A binder for this site on a DUF4388 domain-containing protein from Thermus had to cover a chemically mixed surface, where aromatic rings and acidic side chains lay together on strands bordered by loops. Burying rings sheds water favorably, whereas burying a carboxylate is costly unless it finds a polar partner.

The target sequence was: MALFGSLDALPLEELLQLLAHKEGALEIWNLKDIPATTIYLKPGYIRSVDQGGRPLEALSAKATLQALLRARRGSFEFLPGAKPKHKVRLN

The starting antibody Fv was: VH: QVQLQQSGTELMRPGASVKISCKAFGYDFTDYVINWMKQRPGQGLDWIGYIKPENGKTTNNRKFKGKATLTVDRSSSTAYMELSSLTSEDSAVYYCARSTENTFRLDYWGQGTLVTVSA VL: DIVLTQSPTYLAVSLGQRATISCRASESVIKNGVDILHWYQQKPGQPPKLLIYRATELQSGIPARFSGSGSRTDFTLTINPVETDDVATYYCQQGSKKPLTFGSGTKLEIK

The predicted pose of the binder on its target:
């Protein structure tokens, strides 16, 4: 139902695998040199990557995801069914 | 749109029981727990407990042991709270609100149900 | 139980100025390295509205003039600048340990 923890215990790659069939918001914060980030998920894909309540452009979103995949610290919480207020989609 | 709609005002006599409903709209009812709070006029908020819609399991504040019983009907996406053996101390506005079990941030609240118990 | 003590109980602030509301917990509200403390606004006849979650994160749809700070046991809600729409009672709430508990409330007025 709900996921809450730290990236040093459960890295983003494993989180995304656990959430592969879910819709919702994966909130990530307490990061080193990366602003607090929200990943909006749809089953099978990432809908958007948001910072400061605004969607990132595709190149910035990709760069941010790559940095997050390498992150050794950070906190996360998953909010089932949560949707962005904007209509922007990656790809 | 996520929304929690509560049943209307209840005027009750001492010793009676009352059952308050909280119907969920706009999300998968089993994804979040339903919390219940009591607020007496001009007073702060007391947490009564929560119920998990997926399995009906509850966690209750011991302060309300024997007073409040929490149930759900998954088919109608409705949570219920029953208050028993009513006294004037039970006169309050009662709220339902959803949260995850992780951090218990109460992001959506029902409009409240006023219960008045008078002799 | 974790007791949340808010100060002041009543706060009068001029329009355009800064309001600062304190919440002190009787023990740490950290769970898994995260401050599980939230702030709500309540106007008469309405349910509480979530403003700030996890001590510092602004809830979607809440104006940026609301901010939260603090850690472990000492927390602050800041409203800057104060506007007429901010007249309300403010509550902190912890979710790290059951029973969930709320602060006693701070009533903000315009002077």
């Amino acid at each position: 139902m709900a996921l809450f923890g730290s990236l040093d215990a459960l890295p983003l790659e494993e989180l995304l695998q656990l959430l592969a069939h879910k819709e919702g918001a994966l909130e990530i914060w307490n990061l080193k040199d990366i602003p607090a980030t929200t990943i909006y998920l749809k089953p099978g894909y990432i809908r958007s990557v948001d910072q400061g309540g605004r969607p990132l452009e595709a190149l910035s979103a990709k760069a941010t995801l790559q940095a997050l995949l390498r992150a050794r610290r950070g906190s996360f919480e998953f909010l089932p069914g949560a949707k962005p207020k904007h209509k922007v989609r990656l790809n | 749109q996520v929304q929690l709609q509560q049943s209307g005002t209840e005027l009750m006599r001492p010793g009676a029981s009352v059952k308050i409903s909280c119907k969920a709209f706009g999300y998968d009812f089993t994804d979040y727990v339903i919390n219940w709070m009591k607020q007496r006029p001009g007073q702060g908020l007391d947490w009564i407990g929560y119920i998990k819609p997926e399995n009906g399991k509850t966690t209750n504040n011991r302060k309300f042991k024997g007073k409040a019983t929490l149930t759900v009907d998954r088919s109608s996406s409705t949570a219920y709270m029953e208050l028993s053996s009513l006294t004037s101390e039970d006169s309050a506005v009662y709220y339902c609100a959803r949260s995850t079990e992780n951090t218990f941030r109460l992001d959506y609240w029902g409009q409240g149900t006023l219960v008045t118990v008078s002799a | 139980d974790i007791v949340l003590t808010q100060s002041p109980t009543y706060l009068a602030v001029s329009l355009g100025q800064r309001a600062t509301i304190s919440c002190r917990a009787s023990e740490s509200v950290i769970k898994n390295g995260v401050d599980i403390l939230h702030w709500y606004q309540q106007k008469p006849g309405q349910p509480p509205k979530l403003l700030i979650y996890r001590a510092t994160e602004l809830q979607s749809g809440i104006p940026a003039r609301f901010s939260g700070s603090g850690s472990r046991t000492d927390f602050t809600l800041t409203i800057n600048p104060v506007e007429t729409d901010d007249v309300a009672t403010y509550y902190c709430q912890q979710g790290s340990k059951k029973p969930l508990t709320f602060g006693s409330g701070t009533k903000l007025e315009i002077k």

All structures and binding outcomes described here came from computational prediction, not measurement. Numbering runs sequentially along each chain, and residues not labelled heavy or light belong to the target. Each mutant was built on the incumbent, the best design up to that point, and compared with it.

The first replacement, heavy Thr103 to Leu in CDR-H3, removed a residue that lay against the target's Phe4 and Glu77 and hydrogen-bonded to the latter. It produced equivalent predicted binding and was not kept. Leucine touched both residues and reached Trp29, so added nonpolar contact may have offset the lost hydrogen bond.

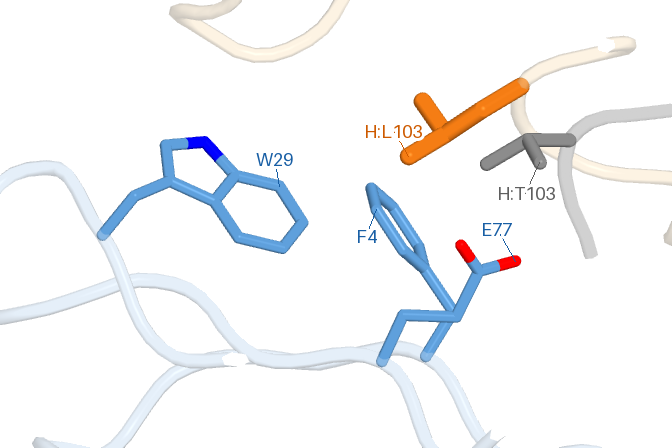
Heavy Thr103 to Leu, with the old side chain in gray, the new in orange, and target Phe4, Trp29 and Glu77 in blue. Dashes in these pictures mark polar contacts in a single prediction; the text follows the consensus of the predictions, so the two can differ.

Light Lys31, which only grazed Phe4 from CDR-L1, was changed to Ala. The mutant's modelled binding was judged equivalent, and the incumbent stood. Alanine made no stable contact, suggesting that the lysine had contributed little.

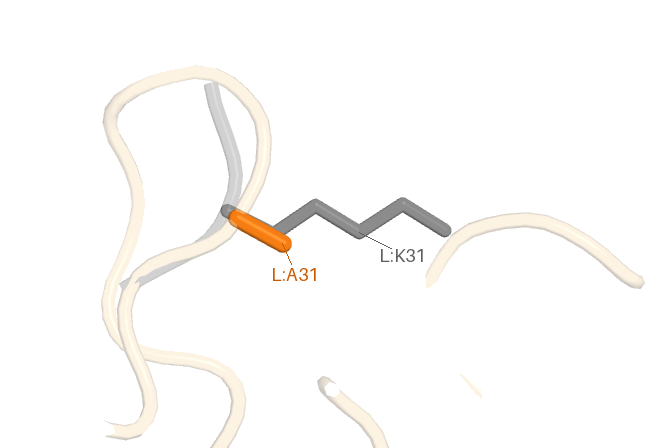
Light Lys31 to Ala, with the old binder laid onto the new pose and no target residue near enough to draw.

Heavy Tyr32 to His altered a CDR-H1 residue that rested on Pro80 and hydrogen-bonded to its backbone. Predicted engagement likely remained steady, and tyrosine stayed. Histidine scarcely reached Pro80, but heavy Asn102 gained hydrogen bonds to Glu77 and the Phe78 backbone, perhaps compensating for losses here and elsewhere.

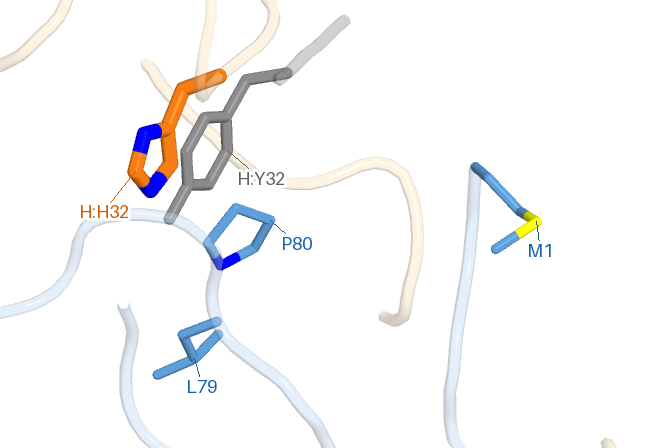
Heavy Tyr32 to His, beside target Met1, Leu79 and Pro80.

Heavy Thr103, the neighbor of Phe4 and Glu77, was next changed to Lys. This produced looser predicted binding and was discarded. Lysine formed a salt bridge with Glu77 and touched Trp29, but the pose shifted, and its own contact with Phe4 was lost along with others nearby. A long cation was apparently hard to accommodate here, even opposite an acid.

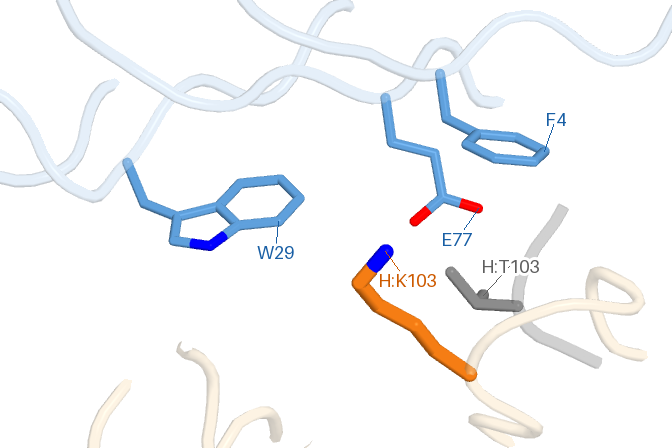
Heavy Thr103 to Lys, beside target Phe4, Trp29 and Glu77.

Light Arg54 to Tyr exchanged a CDR-L2 residue that formed salt bridges with Glu27 and Glu77 while lying against Trp29. Its computed binding was judged worse, so arginine remained. Tyrosine kept the Trp29 contact and hydrogen-bonded to Glu77, but a neutral hydroxyl probably could not substitute for a charge shared between the acids.

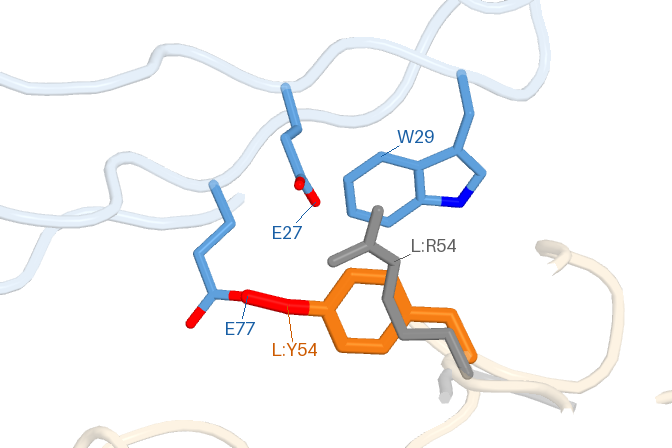
Light Arg54 to Tyr, beside target Glu27, Trp29 and Glu77.

Heavy Thr103 to Tyr put a ring in place of the small residue touching Phe4 and Glu77. Modelled engagement likely held steady, leaving the incumbent unchanged. Tyrosine met only Trp29, while new light-chain hydrogen bonds to Asn30 and the Lys85 backbone may have balanced the losses. The threonine's own hydrogen bond thus seemed dispensable.

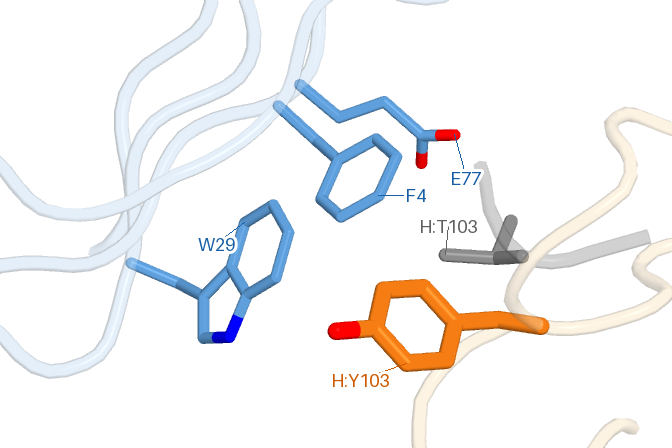
Heavy Thr103 to Tyr, beside target Phe4, Trp29 and Glu77.

Light Gly33, in marginal contact with Asn30, was replaced by Asp. Predicted binding was equivalent, and the replacement was dropped. The new residue hydrogen-bonded to Asn30 through its backbone rather than its carboxylate, and diminished packing around Phe4 may have cancelled any benefit.

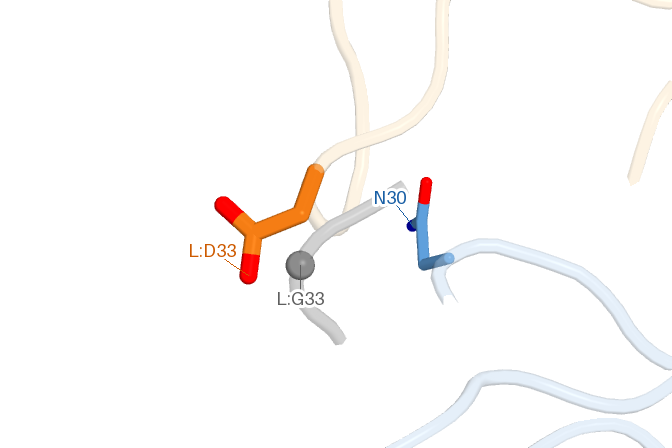
Light Gly33 to Asp, beside target Asn30.

Light Ser60 to Trp enlarged a CDR-L2 residue that had only brushed Lys85. The mutant's predicted binding was judged better, and it became the incumbent. Tryptophan settled against Lys85 with no other contact changing. An indole offers a broad face to the methylenes of lysine and can attract its charge, either of which could explain the gain.

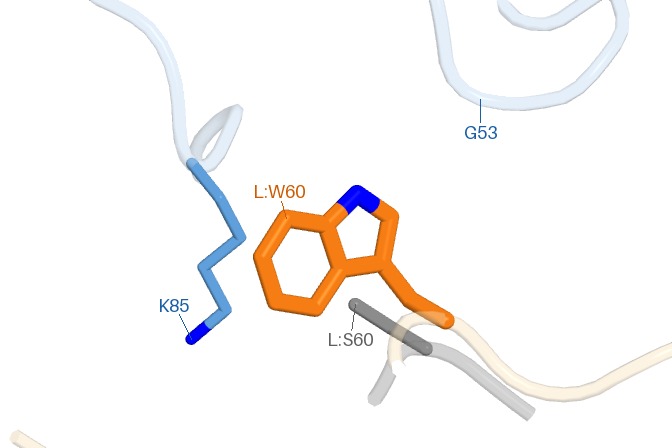
Light Ser60 to Trp, beside target Gly53 and Lys85.

Light Glu57, which skirted Trp29 and Ala36 from the same loop, was changed to Asn. Engagement was predicted to remain about steady, and the mutant was set aside. Asparagine found no lasting partner, so removing the negative charge seemed insufficient in itself to help.

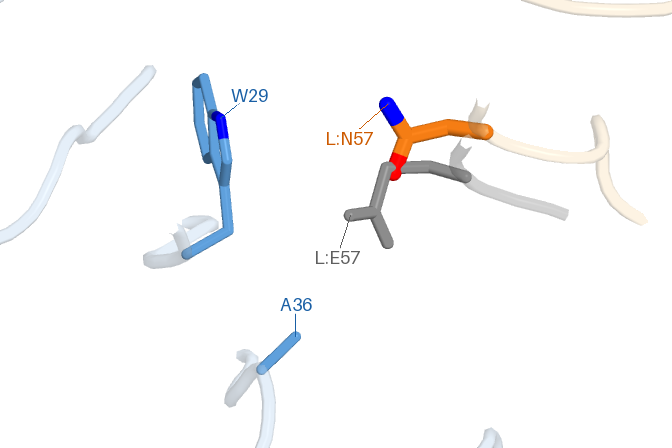
Light Glu57 to Asn, beside target Trp29 and Ala36.

Light Lys31, which in this incumbent lay against Phe4, was replaced by Ile. This gave equivalent computed binding, and lysine was retained. Isoleucine made the same contact, presumably supplying little that the lysine's hydrocarbon stem had not.

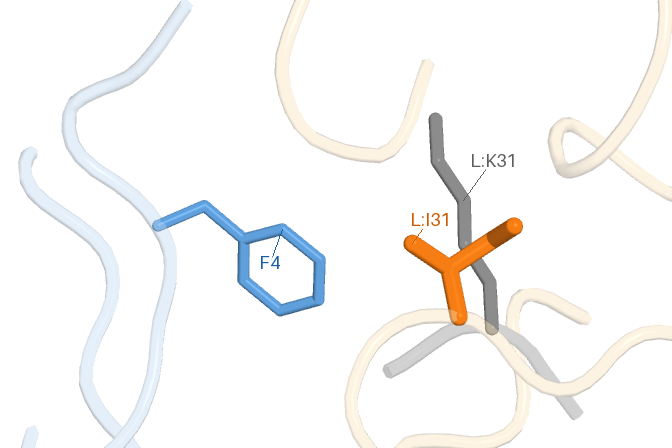
Light Lys31 to Ile, beside target Phe4.

Heavy Asn102 to Leu changed a CDR-H3 residue whose only partner was Phe4. The mutant's modelled binding was judged better, and it took over as incumbent, carrying light Trp60 with it. Leucine spread across Ala2, Leu3 and Phe4, and light Ile36 also came against Phe4. Fuller burial of this nonpolar stretch probably outweighed the loss of the hydrogen bond from heavy Thr100 to Glu77.

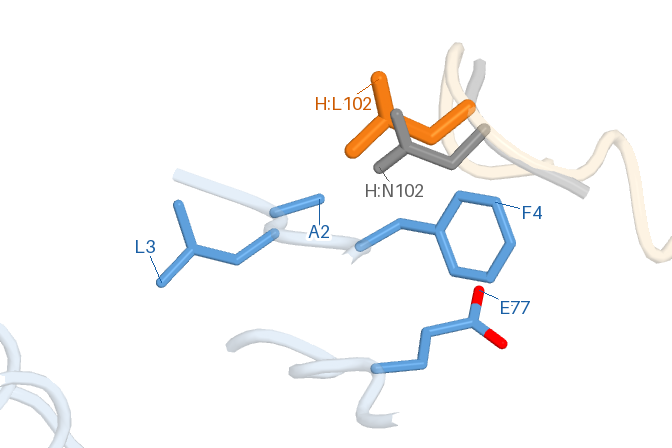
Heavy Asn102 to Leu, beside target Ala2, Leu3, Phe4 and Glu77.

Light Trp60, resting on Lys85, was then changed to Gln. Predicted engagement likely faded, and tryptophan stayed. Glutamine still touched Lys85 and hydrogen-bonded to its backbone and to Tyr40, but light Lys31 and light Ile36 came away from Phe4. Exposed hydrogen bonds must compete with water, and these were apparently worth less than the aromatic face.

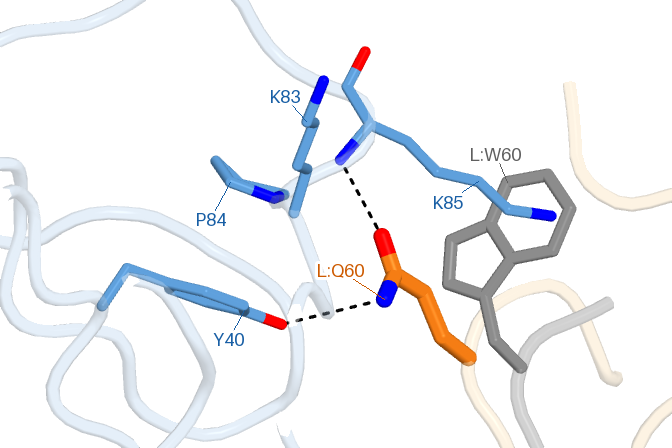
Light Trp60 to Gln, beside target Tyr40, Lys83, Pro84 and Lys85.

Light Glu57 to Phe replaced a residue that by then had no stable target contact. It produced tighter predicted binding and joined the incumbent. The new ring lay against Trp29, with the other contacts unchanged. Since asparagine had made no difference, the benefit probably came from aromatic packing more than from removal of the charge.

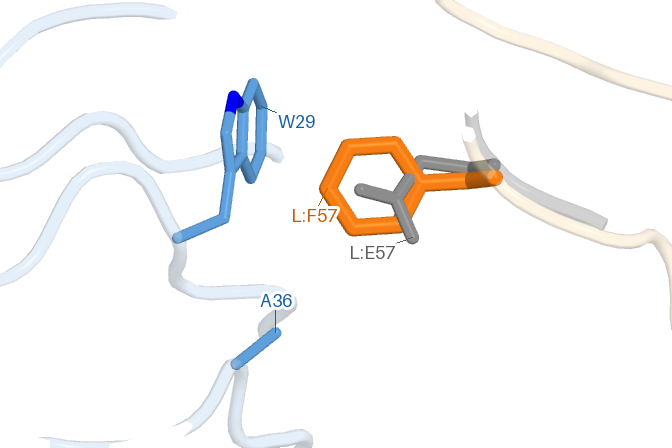
Light Glu57 to Phe, beside target Trp29 and Ala36.

Light Lys31, still against Phe4, was changed to Leu. Its computed binding was judged equivalent, and it was not adopted. Leucine preserved the contact, and together with alanine and isoleucine suggested a position fairly indifferent to size and charge.

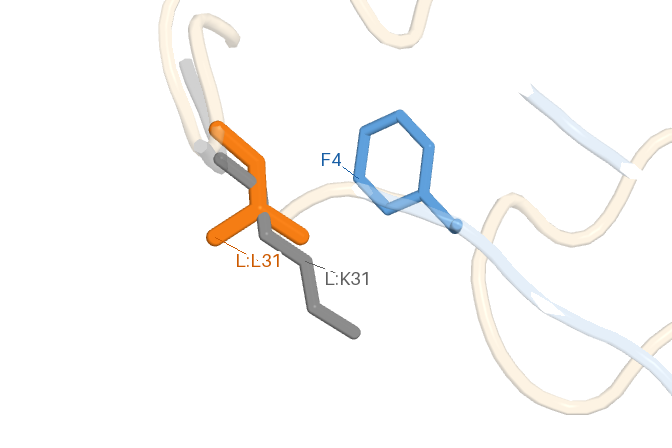
Light Lys31 to Leu, beside target Phe4.

Light Arg54 to Phe substituted a plain ring for the residue bridging Glu27 and Glu77 beside Trp29. Predicted engagement fell sharply, and the incumbent stood. The mutant could not be placed reliably on the target, so its contacts were unknown. Phenylalanine lacks even the hydroxyl of tyrosine and would presumably have left the carboxylates without a partner at this position.

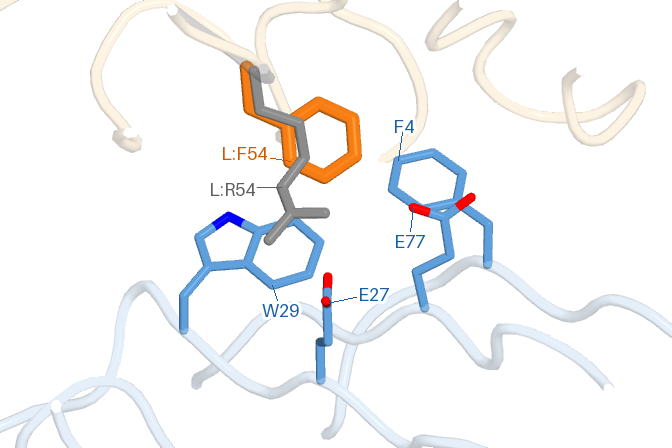
Light Arg54 to Phe, beside target Phe4, Glu27, Trp29 and Glu77.

Light Tyr53, a framework residue that had hydrogen-bonded to Glu27 at the start but now only grazed it, was changed to Phe. Modelled binding was equivalent, and tyrosine was kept. The contact stayed faint, implying that the hydroxyl contributed little in this design.

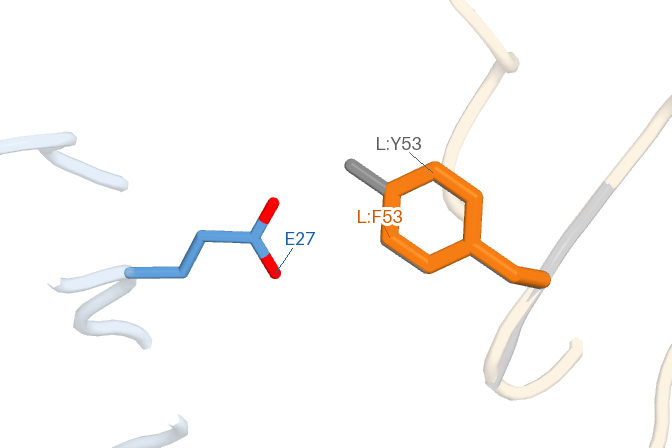
Light Tyr53 to Phe, beside target Glu27.

Light Arg54 to Asp reversed the charge of the residue engaging Glu27, Glu77 and Trp29. The mutant's predicted binding was judged far worse, and it was rejected. No trustworthy binding arrangement emerged, but repulsion from the glutamates, added to the lost salt bridges, was a plausible cause.

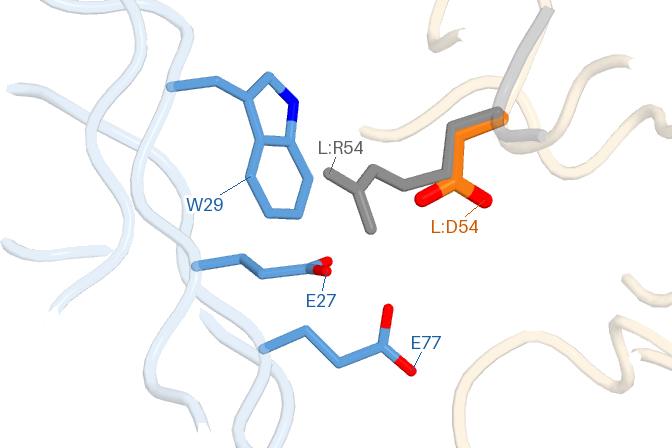
Light Arg54 to Asp, laid onto the earlier design's pose beside target Glu27, Trp29 and Glu77.

The best design overall combined light Ser60 to Trp, heavy Asn102 to Leu and light Glu57 to Phe. Its interface was modelled with confidence, and its predicted binding was far better than that of the starting antibody.

Its sequence was: VH: QVQLQQSGTELMRPGASVKISCKAFGYDFTDYVINWMKQRPGQGLDWIGYIKPENGKTTNNRKFKGKATLTVDRSSSTAYMELSSLTSEDSAVYYCARSTELTFRLDYWGQGTLVTVSA VL: DIVLTQSPTYLAVSLGQRATISCRASESVIKNGVDILHWYQQKPGQPPKLLIYRATFLQWGIPARFSGSGSRTDFTLTINPVETDDVATYYCQQGSKKPLTFGSGTKLEIK

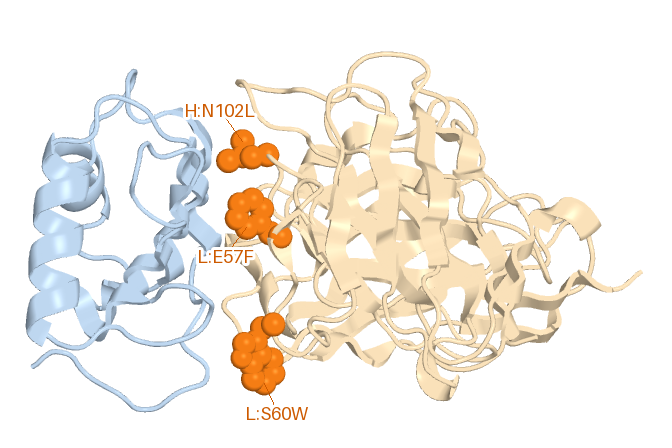
The final complex, with the target in pale blue, the binder in pale orange and the side chains that differ from the start as orange spheres.

Taken together, the predictions favored a charged center surrounded by nonpolar packing. The target's Glu27 and Glu77 called for arginine at light 54, accompanied in the final model by heavy Arg105, which also formed salt bridges with them. Around this center, the preferred side chains were leucine at heavy 102 over Ala2, Leu3 and Phe4, phenylalanine at light 57 against Trp29, and tryptophan at light 60 against Lys85. Light 31 and 33, heavy 32 and light 53 tolerated the replacements tried without gain, as heavy 103 did leucine and tyrosine. The predictions argued against a neutral ring or an acid at light 54, lysine at heavy 103, and giving up the aromatic face at light 60 for polar contacts.